# An antibody against a Listeria DUF2513 protein, one mutation at a time

Let's begin with a methionine. It sits on a loop of our target, a DUF2513 domain-containing protein from Listeria, and reaches in between the heavy and light chains of our binder, an antibody Fv. Every structure and effect we discuss is a computed prediction, not a measurement.

Here is the target: MKINYDCIRDVLLSVRDQEEYGDLHSDFFTESLGDKYSFHELANAVSLILYEGLAVGDYPTGNMDGNYDYIIRFLTVSGDQFINSVKDDSVWSKAKEEVKNNPIQTLFSFAQIAVSFFR

And here is the starting binder: VH: QVQLVQSGAEVKKPGSSVKVSCKASGYTSDEYEDSWVRQAPGQGLEYLGYIISFINRINYNEKFKGRVTITADKSTSTAYMELSSLRSEDTAVYYCARFPDGDKDEPSSSVWGQGTMVTVSS VL: DVVMTQSPLSLPVTLGQPASISCRSSQSLLSSRGRQRLNWFQQRPGQSPRRLIYKASIRDSGVPDRFSGSGSGTDFTLKISRVEAEDVGVYYCMQGLQYPLTFGQGTKLEIK

The predicted pose of the binder on its target:
Amino acid sequence: MKINYDCIRDVLLSVRDQEEYGDLHSDFFTESLGDKYSFHELANAVSLILYEGLAVGDYPTGNMDGNYDYIIRFLTVSGDQFINSVKDDSVWSKAKEEVKNNPIQTLFSFAQIAVSFFR
Amino acid sequence: QVQLVQSGAEVKKPGSSVKVSCKASGYTSDEYEDSWVRQAPGQGLEYLGYIISFINRINYNEKFKGRVTITADKSTSTAYMELSSLRSEDTAVYYCARFPDGDKDEPSSSVWGQGTMVTVSS
Amino acid sequence: DVVMTQSPLSLPVTLGQPASISCRSSQSLLSSRGRQRLNWFQQRPGQSPRRLIYKASIRDSGVPDRFSGSGSGTDFTLKISRVEAEDVGVYYCMQGLQYPLTFGQGTKLEIK
């Protein structure tokens, strides 16, 4: 599955906006972002966010029913820094265009590219 | 349409290993949960484990931890289950199954392989 | 492990009559997100299993509406409103809440 950077940013922004309400379960993201992103896009985005240490939570699991449960508990310092690097829509658009032409392997590299457009 | 075709029946000696393949066709992506289940002759179903290949998540039934290995090869659309240190009680039909990626509130259907008989005898 | 107990284990039924299969779990199958993690599977003679019902009550695509699931917590029921010849086979419940995933013993449905 290709990385959907818009989905990743929207998930992270949603987590930040909800930080005082406790753990965010998969149904929260499906209800709030399901019109924009598929169930699998959301699960993939959350998996990458957790893997790269931008948040703490529980990865999607298999249940023989085709549904994946996952949780984001809170953002890490790295997650907050990532959001700060990419929250400006103009910077975001430029960073996505650069990655489209020069694919990368990590969200950390995406943030470095975004920062380069401020400097 | 979509289907899962498993490798053929095998006769094995105790202490050896078996690797069952499960080839998917009709799919164009790796967005699946591939689960493995077995059924001893005249017995019920027993869960072995899963792989969710698009996020590389794997889990095994603790009963088989250390003896079962589940893998997937995206280039051939094939999942594998390997069971080592075979015993006579591992004699069973082994099934792979995929569960479609649907909306949680919409009906979906499972797809199952035809089963692979593994007989362990000396 | 979560123990799944089915009743009855053998169910002879006259064609056209209703059938009911009970499944009880050793602990609640209600997830923290409000979902009943109970599935029903059918295995016809000589065939692979297929899923009939998931989330306790939602029929899989292509499953006739004479099949229905109900229940919550620890007690679940699969009903067939009018049994047909093609319904012969073994029915399994399965819990999807806690690893390892576990099945009931099976209920063999036969035509009298």

Numbering runs sequentially along each chain, following no antibody scheme. Our methionine is target M64, surrounded by residues including heavy-chain V37, F99 and W112 and light-chain F41, M94 and L101. Heavy-chain CDR-H2 meets a helix bearing target H40 and N44, while light-chain CDR-L1 faces the acidic target D27, D65 and D69.

We compare each variant with the parent sequence, meaning the best design so far.

## Trial 1: light-chain N39→S

There is reason to expect that light-chain N39→S makes binding neither stronger nor weaker. This CDR-L1 asparagine only grazes target N63, M64 and D65, and serine still brushes the latter two, so shortening it apparently costs little. We keep the parent sequence.

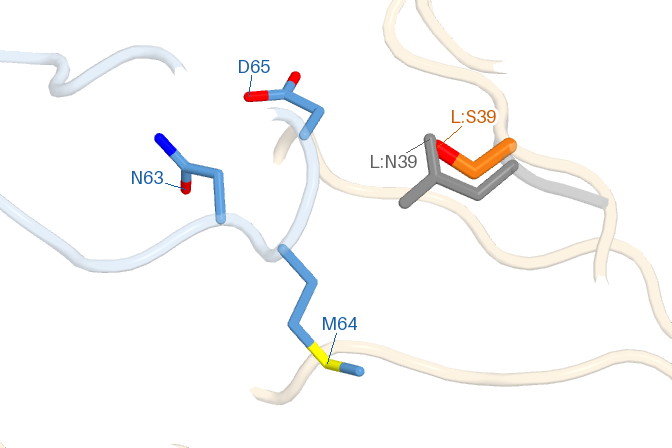
Light-chain N39→S beside target N63, M64 and D65, with the old side chain gray, the new one orange and target residues blue. The close-ups each come from a single predicted structure, whose polar contacts are dashed; the text goes by what most predictions agree on, which may be fewer bonds.

## Trial 2: light-chain Y54→H

Here's what light-chain Y54→H does: it leaves predicted affinity about the same. Either ring at this framework position merely skims target D65. A salt bridge appears between light-chain R35 and target D27 without evident benefit, and tyrosine stays.

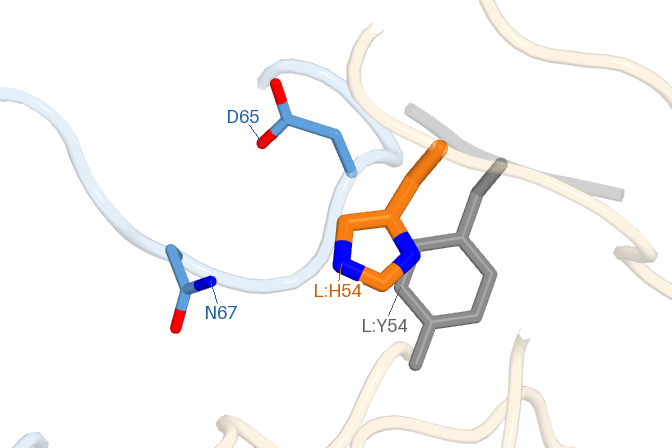
Light-chain Y54→H near target D65 and N67.

## Trial 3: heavy-chain R57→W

Where heavy-chain R57→W is made, modelled affinity is preserved. This CDR-H2 arginine lies against target Y59, and so does tryptophan, which suggests that the contact needs no positive charge. The mutation is not carried forward.

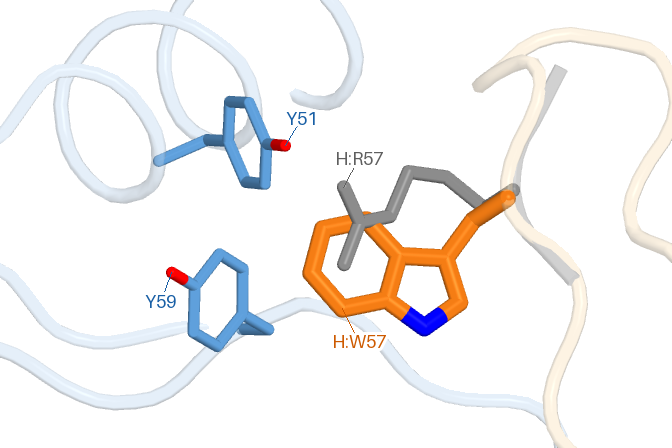
Heavy-chain R57→W with target Y51 and Y59, the old binder laid onto the new pose.

## Trial 4: light-chain N39→D

We turn to light-chain N39→D. Predicted verdict: a large loss. Asparagine sits at the fringe of target N63, M64 and D65, but the variant cannot be placed reliably, so we have no new contacts to read. Since neutral serine is tolerated, charge is the likely problem: aspartate may repel target D65 or be costly to bury. Asparagine stays.

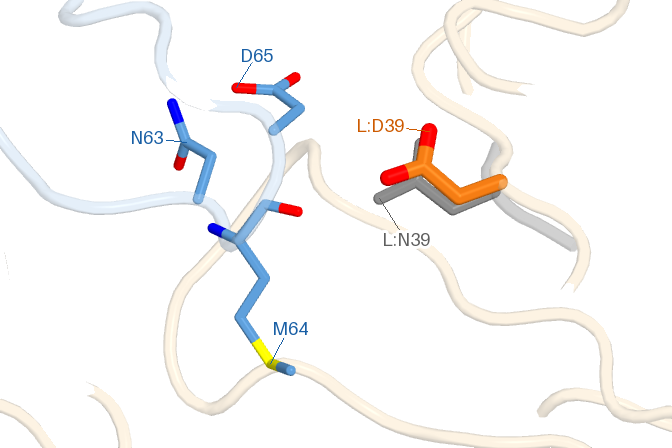
Light-chain N39→D, laid onto the earlier design's pose, with target N63, M64 and D65.

## Trial 5: light-chain M94→Y

Light-chain M94→Y, within CDR-L3, has a neutral influence on predicted binding. Methionine rests against target M64, and tyrosine reaches target N63 as well. Among other shifts, heavy-chain W112 loses touch with target M64, so gains and losses may cancel. The parent sequence stands.

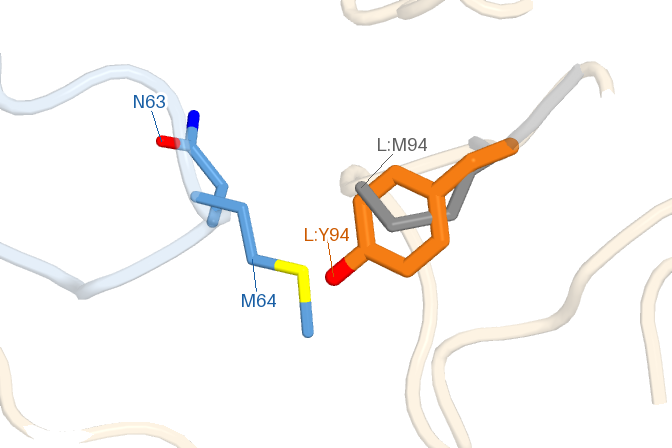
Light-chain M94→Y with target N63 and M64, the old binder laid onto the new pose.

## Trial 6: light-chain L101→P

We can expect light-chain L101→P to leave binding much as it is. In CDR-L3, proline covers target N63 and M64 just as leucine does. Target N63 gains a hydrogen bond from the light-chain G96 backbone and loses one from heavy-chain E33, perhaps an even trade. We retain leucine.

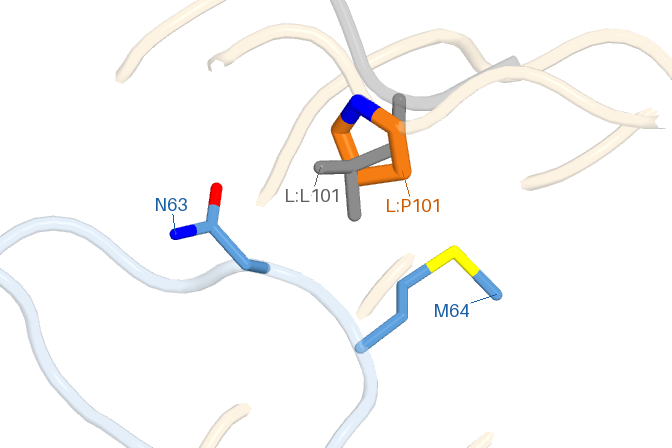
Light-chain L101→P with target N63 and M64, the old binder laid onto the new pose.

## Trial 7: heavy-chain I55→L

Here's what heavy-chain I55→L does: it raises predicted affinity. Isoleucine in CDR-H2 contacts target N44, S47 and P60; leucine keeps N44 and P60 and exchanges S47 for A43. Heavy-chain D103 also settles against target F39.

These side chains have the same size and differ in where they branch, so the likely explanation is shape, with leucine better placed against the alanine methyl on the target helix. Leucine enters the parent sequence.

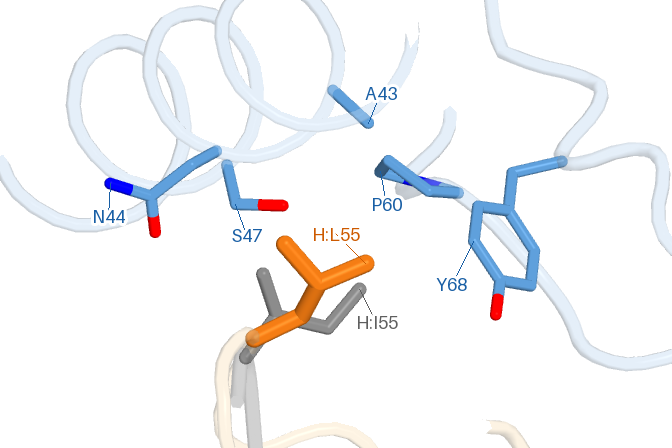
Heavy-chain I55→L among target A43, N44, S47, P60 and Y68.

## Trial 8: heavy-chain F54→V

With heavy-chain F54→V, computed affinity falls. The CDR-H2 phenylalanine spans target M1, H40 and Y68, whereas valine scarcely reaches H40. Heavy-chain E31 also lets go of target M1. Valine is hydrophobic but seems too short for this patch, so we keep phenylalanine.

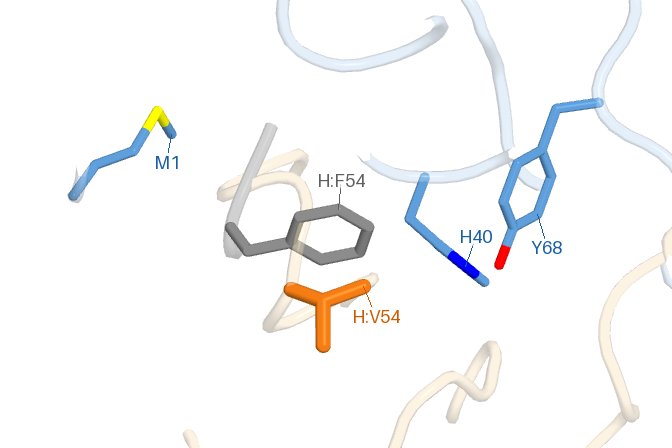
Heavy-chain F54→V facing target M1, H40 and Y68.

## Trial 9: heavy-chain R57→F

Now take heavy-chain R57→F. Predicted verdict: neutral. Phenylalanine keeps arginine's contact with target Y59 and adds T61, while light-chain R37 gains hydrogen bonds to the target loop's backbone. Other contacts disappear, including heavy-chain Y47 against target M64. As with tryptophan, a ring brings no net advantage, and arginine remains.

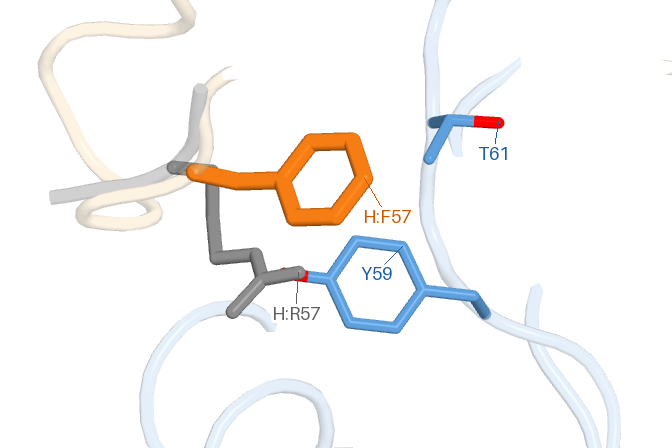
Heavy-chain R57→F with target Y59 and T61, the old binder laid onto the new pose.

## Trial 10: heavy-chain F54→L

Heavy-chain F54→L, within CDR-H2, is predicted to disfavor binding. Leucine holds on to target M1 and H40 but lacks phenylalanine's contact with Y68, and heavy-chain D101 comes away from target H40. Taken with valine, this suggests that the site prefers the reach and flat face of an aromatic ring. Phenylalanine stays.

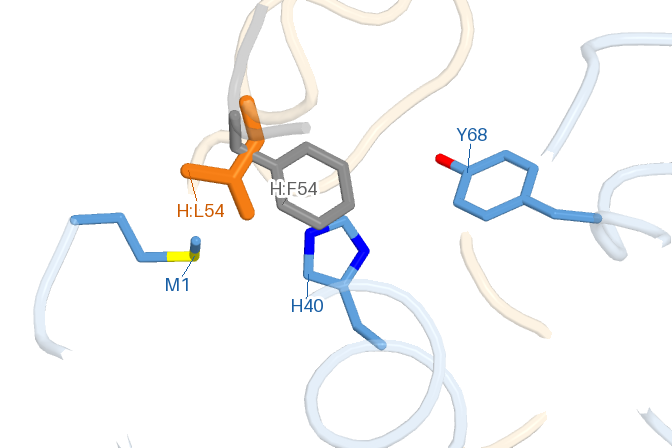
Heavy-chain F54→L beside target M1, H40 and Y68.

## Trial 11: heavy-chain F99→I

There is reason to expect similar binding after heavy-chain F99→I. Both CDR-H3 side chains press against target M64, and isoleucine also meets D65, although light-chain L101 loses its contact with target M64. This wall of the pocket apparently need not be aromatic. The parent sequence is unchanged.

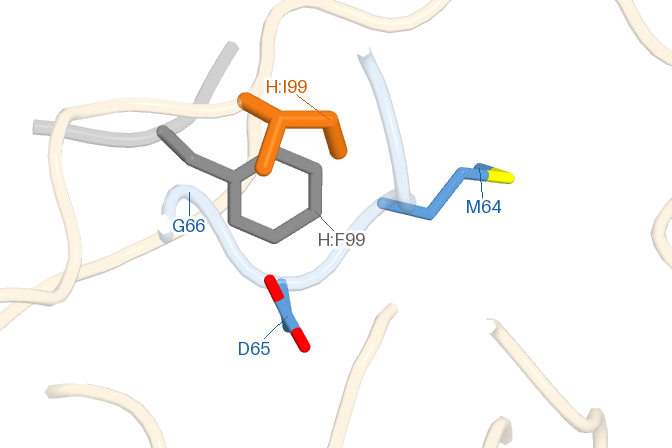
Heavy-chain F99→I next to target M64, D65 and G66.

## Trial 12: light-chain Y99→H

Here's what light-chain Y99→H does: it increases modelled affinity. In the parent sequence, this CDR-L3 tyrosine hydrogen-bonds to the backbone of target G62. Histidine keeps that bond and adds one to target N63.

A compact ring that can donate and accept hydrogen bonds may suit this polar loop. Still, tyrosine also reaches target N63 in the starting design, so that bond is an uncertain explanation. We carry histidine forward.

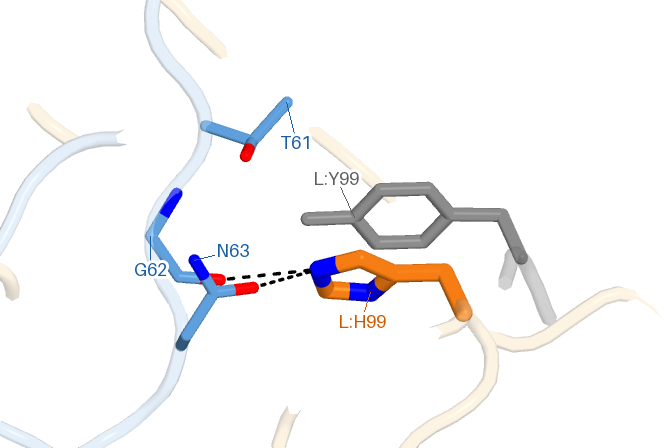
Light-chain Y99→H alongside target T61, G62 and N63.

## Trial 13: heavy-chain D101→N

Where heavy-chain D101→N is made, expected affinity holds steady. The CDR-H3 aspartate leans on target H40; asparagine does too, adding a hydrogen bond to it and a contact with target Y68. Notice that extra contacts need not mean a better design. We keep aspartate.

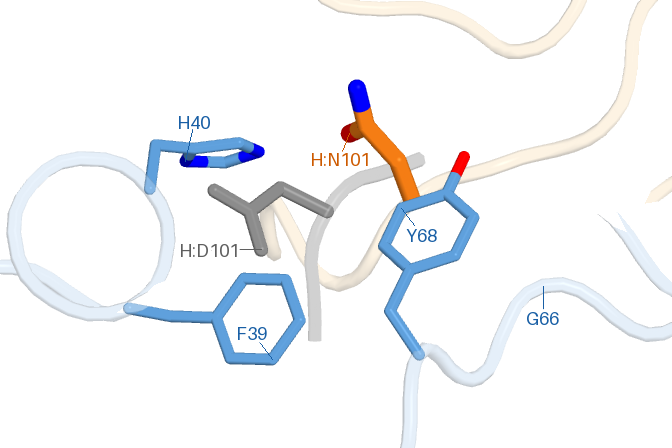
Heavy-chain D101→N among target F39, H40, G66 and Y68.

## Trial 14: light-chain R33→S

Consider light-chain R33→S. Predicted verdict: a gain. The CDR-L1 arginine lies across target H25 and D27, forming a salt bridge with D27. Serine gives these up and hydrogen-bonds to target D69.

Why might that help? An exposed salt bridge often yields little, because water competes for the charges and a long side chain must lose its freedom to move. A short hydroxyl may fit at lower cost. Serine joins the parent sequence.

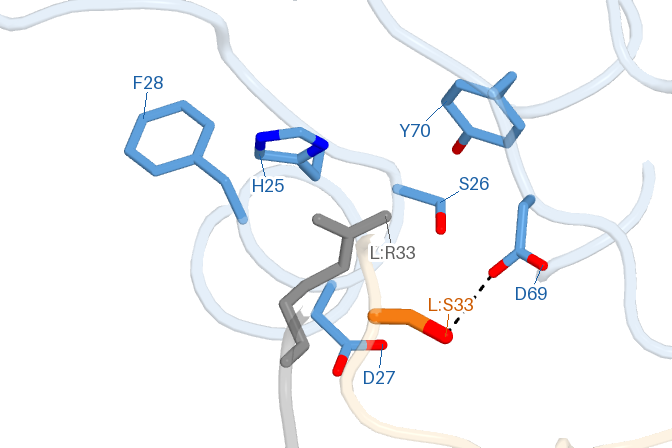
Light-chain R33→S near target H25, D27 and D69.

## Trial 15: heavy-chain E31→S

Heavy-chain E31→S, within CDR-H1, is expected to weaken binding. Glutamate stretches along target M1 and H40. Serine still touches H40, and hydrogen-bonds to it through its own backbone, but no longer reaches M1. Length probably matters here, though this trial cannot separate it from charge. Glutamate stays.

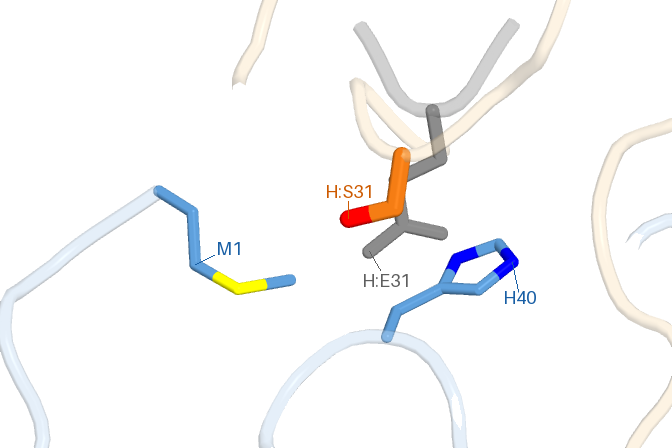
Heavy-chain E31→S with target M1 and H40.

## Trial 16: heavy-chain I52→Y

There is reason to expect that heavy-chain I52→Y makes binding far weaker. The CDR-H2 isoleucine nestles against target T61 and Y68. Tyrosine keeps Y68, leaves T61 for H40, and hydrogen-bonds to target N44.

Now consider its neighbors. Heavy-chain F54 loses target M1 and H40, and heavy-chain E33 loses its hydrogen bond to the target M64 backbone. The bulkier ring seems to gain its contacts by displacing more useful ones. We retain isoleucine.

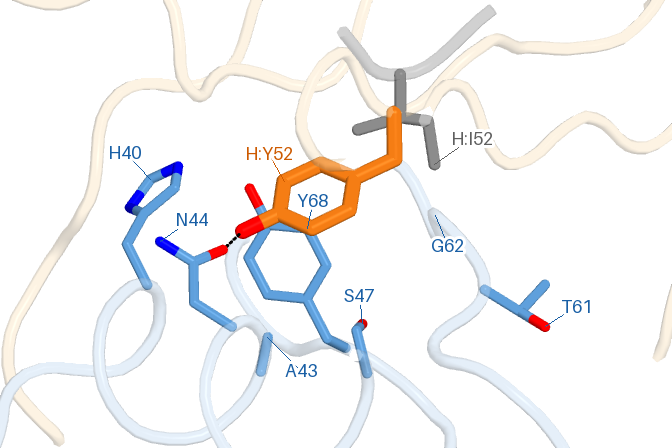
Heavy-chain I52→Y among target H40, N44, T61 and Y68.

## Trial 17: heavy-chain D30→S

Here's what heavy-chain D30→S does: it keeps predicted affinity roughly level. This CDR-H1 aspartate makes only glancing contact with target M1, and serine finds no lasting partner. The position appears peripheral, and the parent sequence stands.

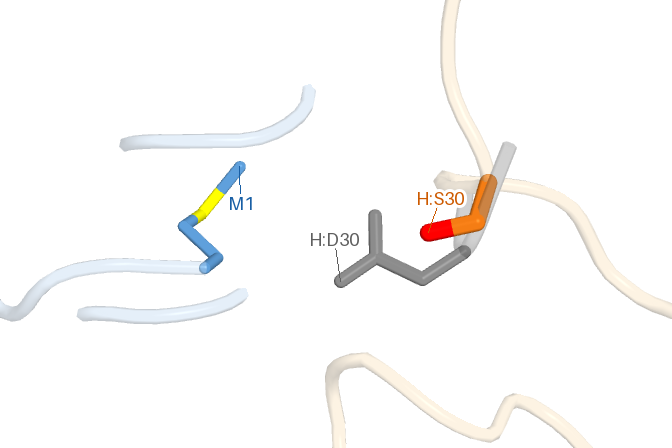
Heavy-chain D30→S near target M1.

## Heavy-chain I55→L + light-chain Y99→H + light-chain R33→S

These three mutations give the best design of the series. It is predicted to bind far better than the start, with moderate confidence in the modelled interface.

Here is its sequence: VH: QVQLVQSGAEVKKPGSSVKVSCKASGYTSDEYEDSWVRQAPGQGLEYLGYIISFLNRINYNEKFKGRVTITADKSTSTAYMELSSLRSEDTAVYYCARFPDGDKDEPSSSVWGQGTMVTVSS VL: DVVMTQSPLSLPVTLGQPASISCRSSQSLLSSSGRQRLNWFQQRPGQSPRRLIYKASIRDSGVPDRFSGSGSGTDFTLKISRVEAEDVGVYYCMQGLQHPLTFGQGTKLEIK

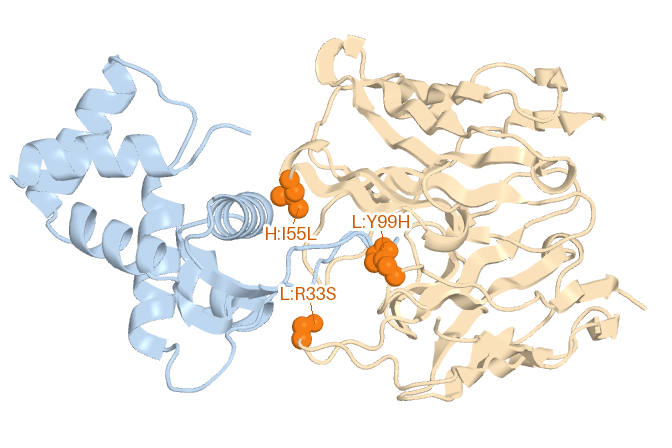
The whole final complex, with the target pale blue, the binder pale orange and side chains that differ from the start as orange spheres.

## What this target wants from a binder

Come back to target M64. The predictions favor a design that encloses it in a hydrophobic pocket built from both chains, while heavy-chain E33 and Y50 and light-chain R51 hydrogen-bond to its loop's backbone. The pocket tolerates the mutations tried at heavy-chain 99 and light-chain 94 and 101. Nearby, the predictions favor histidine over tyrosine at light-chain 99 and a small neutral residue at light-chain 39, where aspartate is the one to avoid.

Toward the target helix, shape appears decisive. The favored heavy-chain set is a long glutamate at 31, a compact isoleucine at 52, an aromatic phenylalanine at 54 and leucine at 55. The predictions argue against shrinking 31 or 54, and strongly against a bulky tyrosine at 52. Heavy-chain 30, 57 and 101 and light-chain 54 look more forgiving.

At the acidic patch, the predictions favor a small hydrogen-bonding serine at light-chain 33, while light-chain R35 and R37 supply the salt bridges. An acidic surface need not be met with positive charge at every position.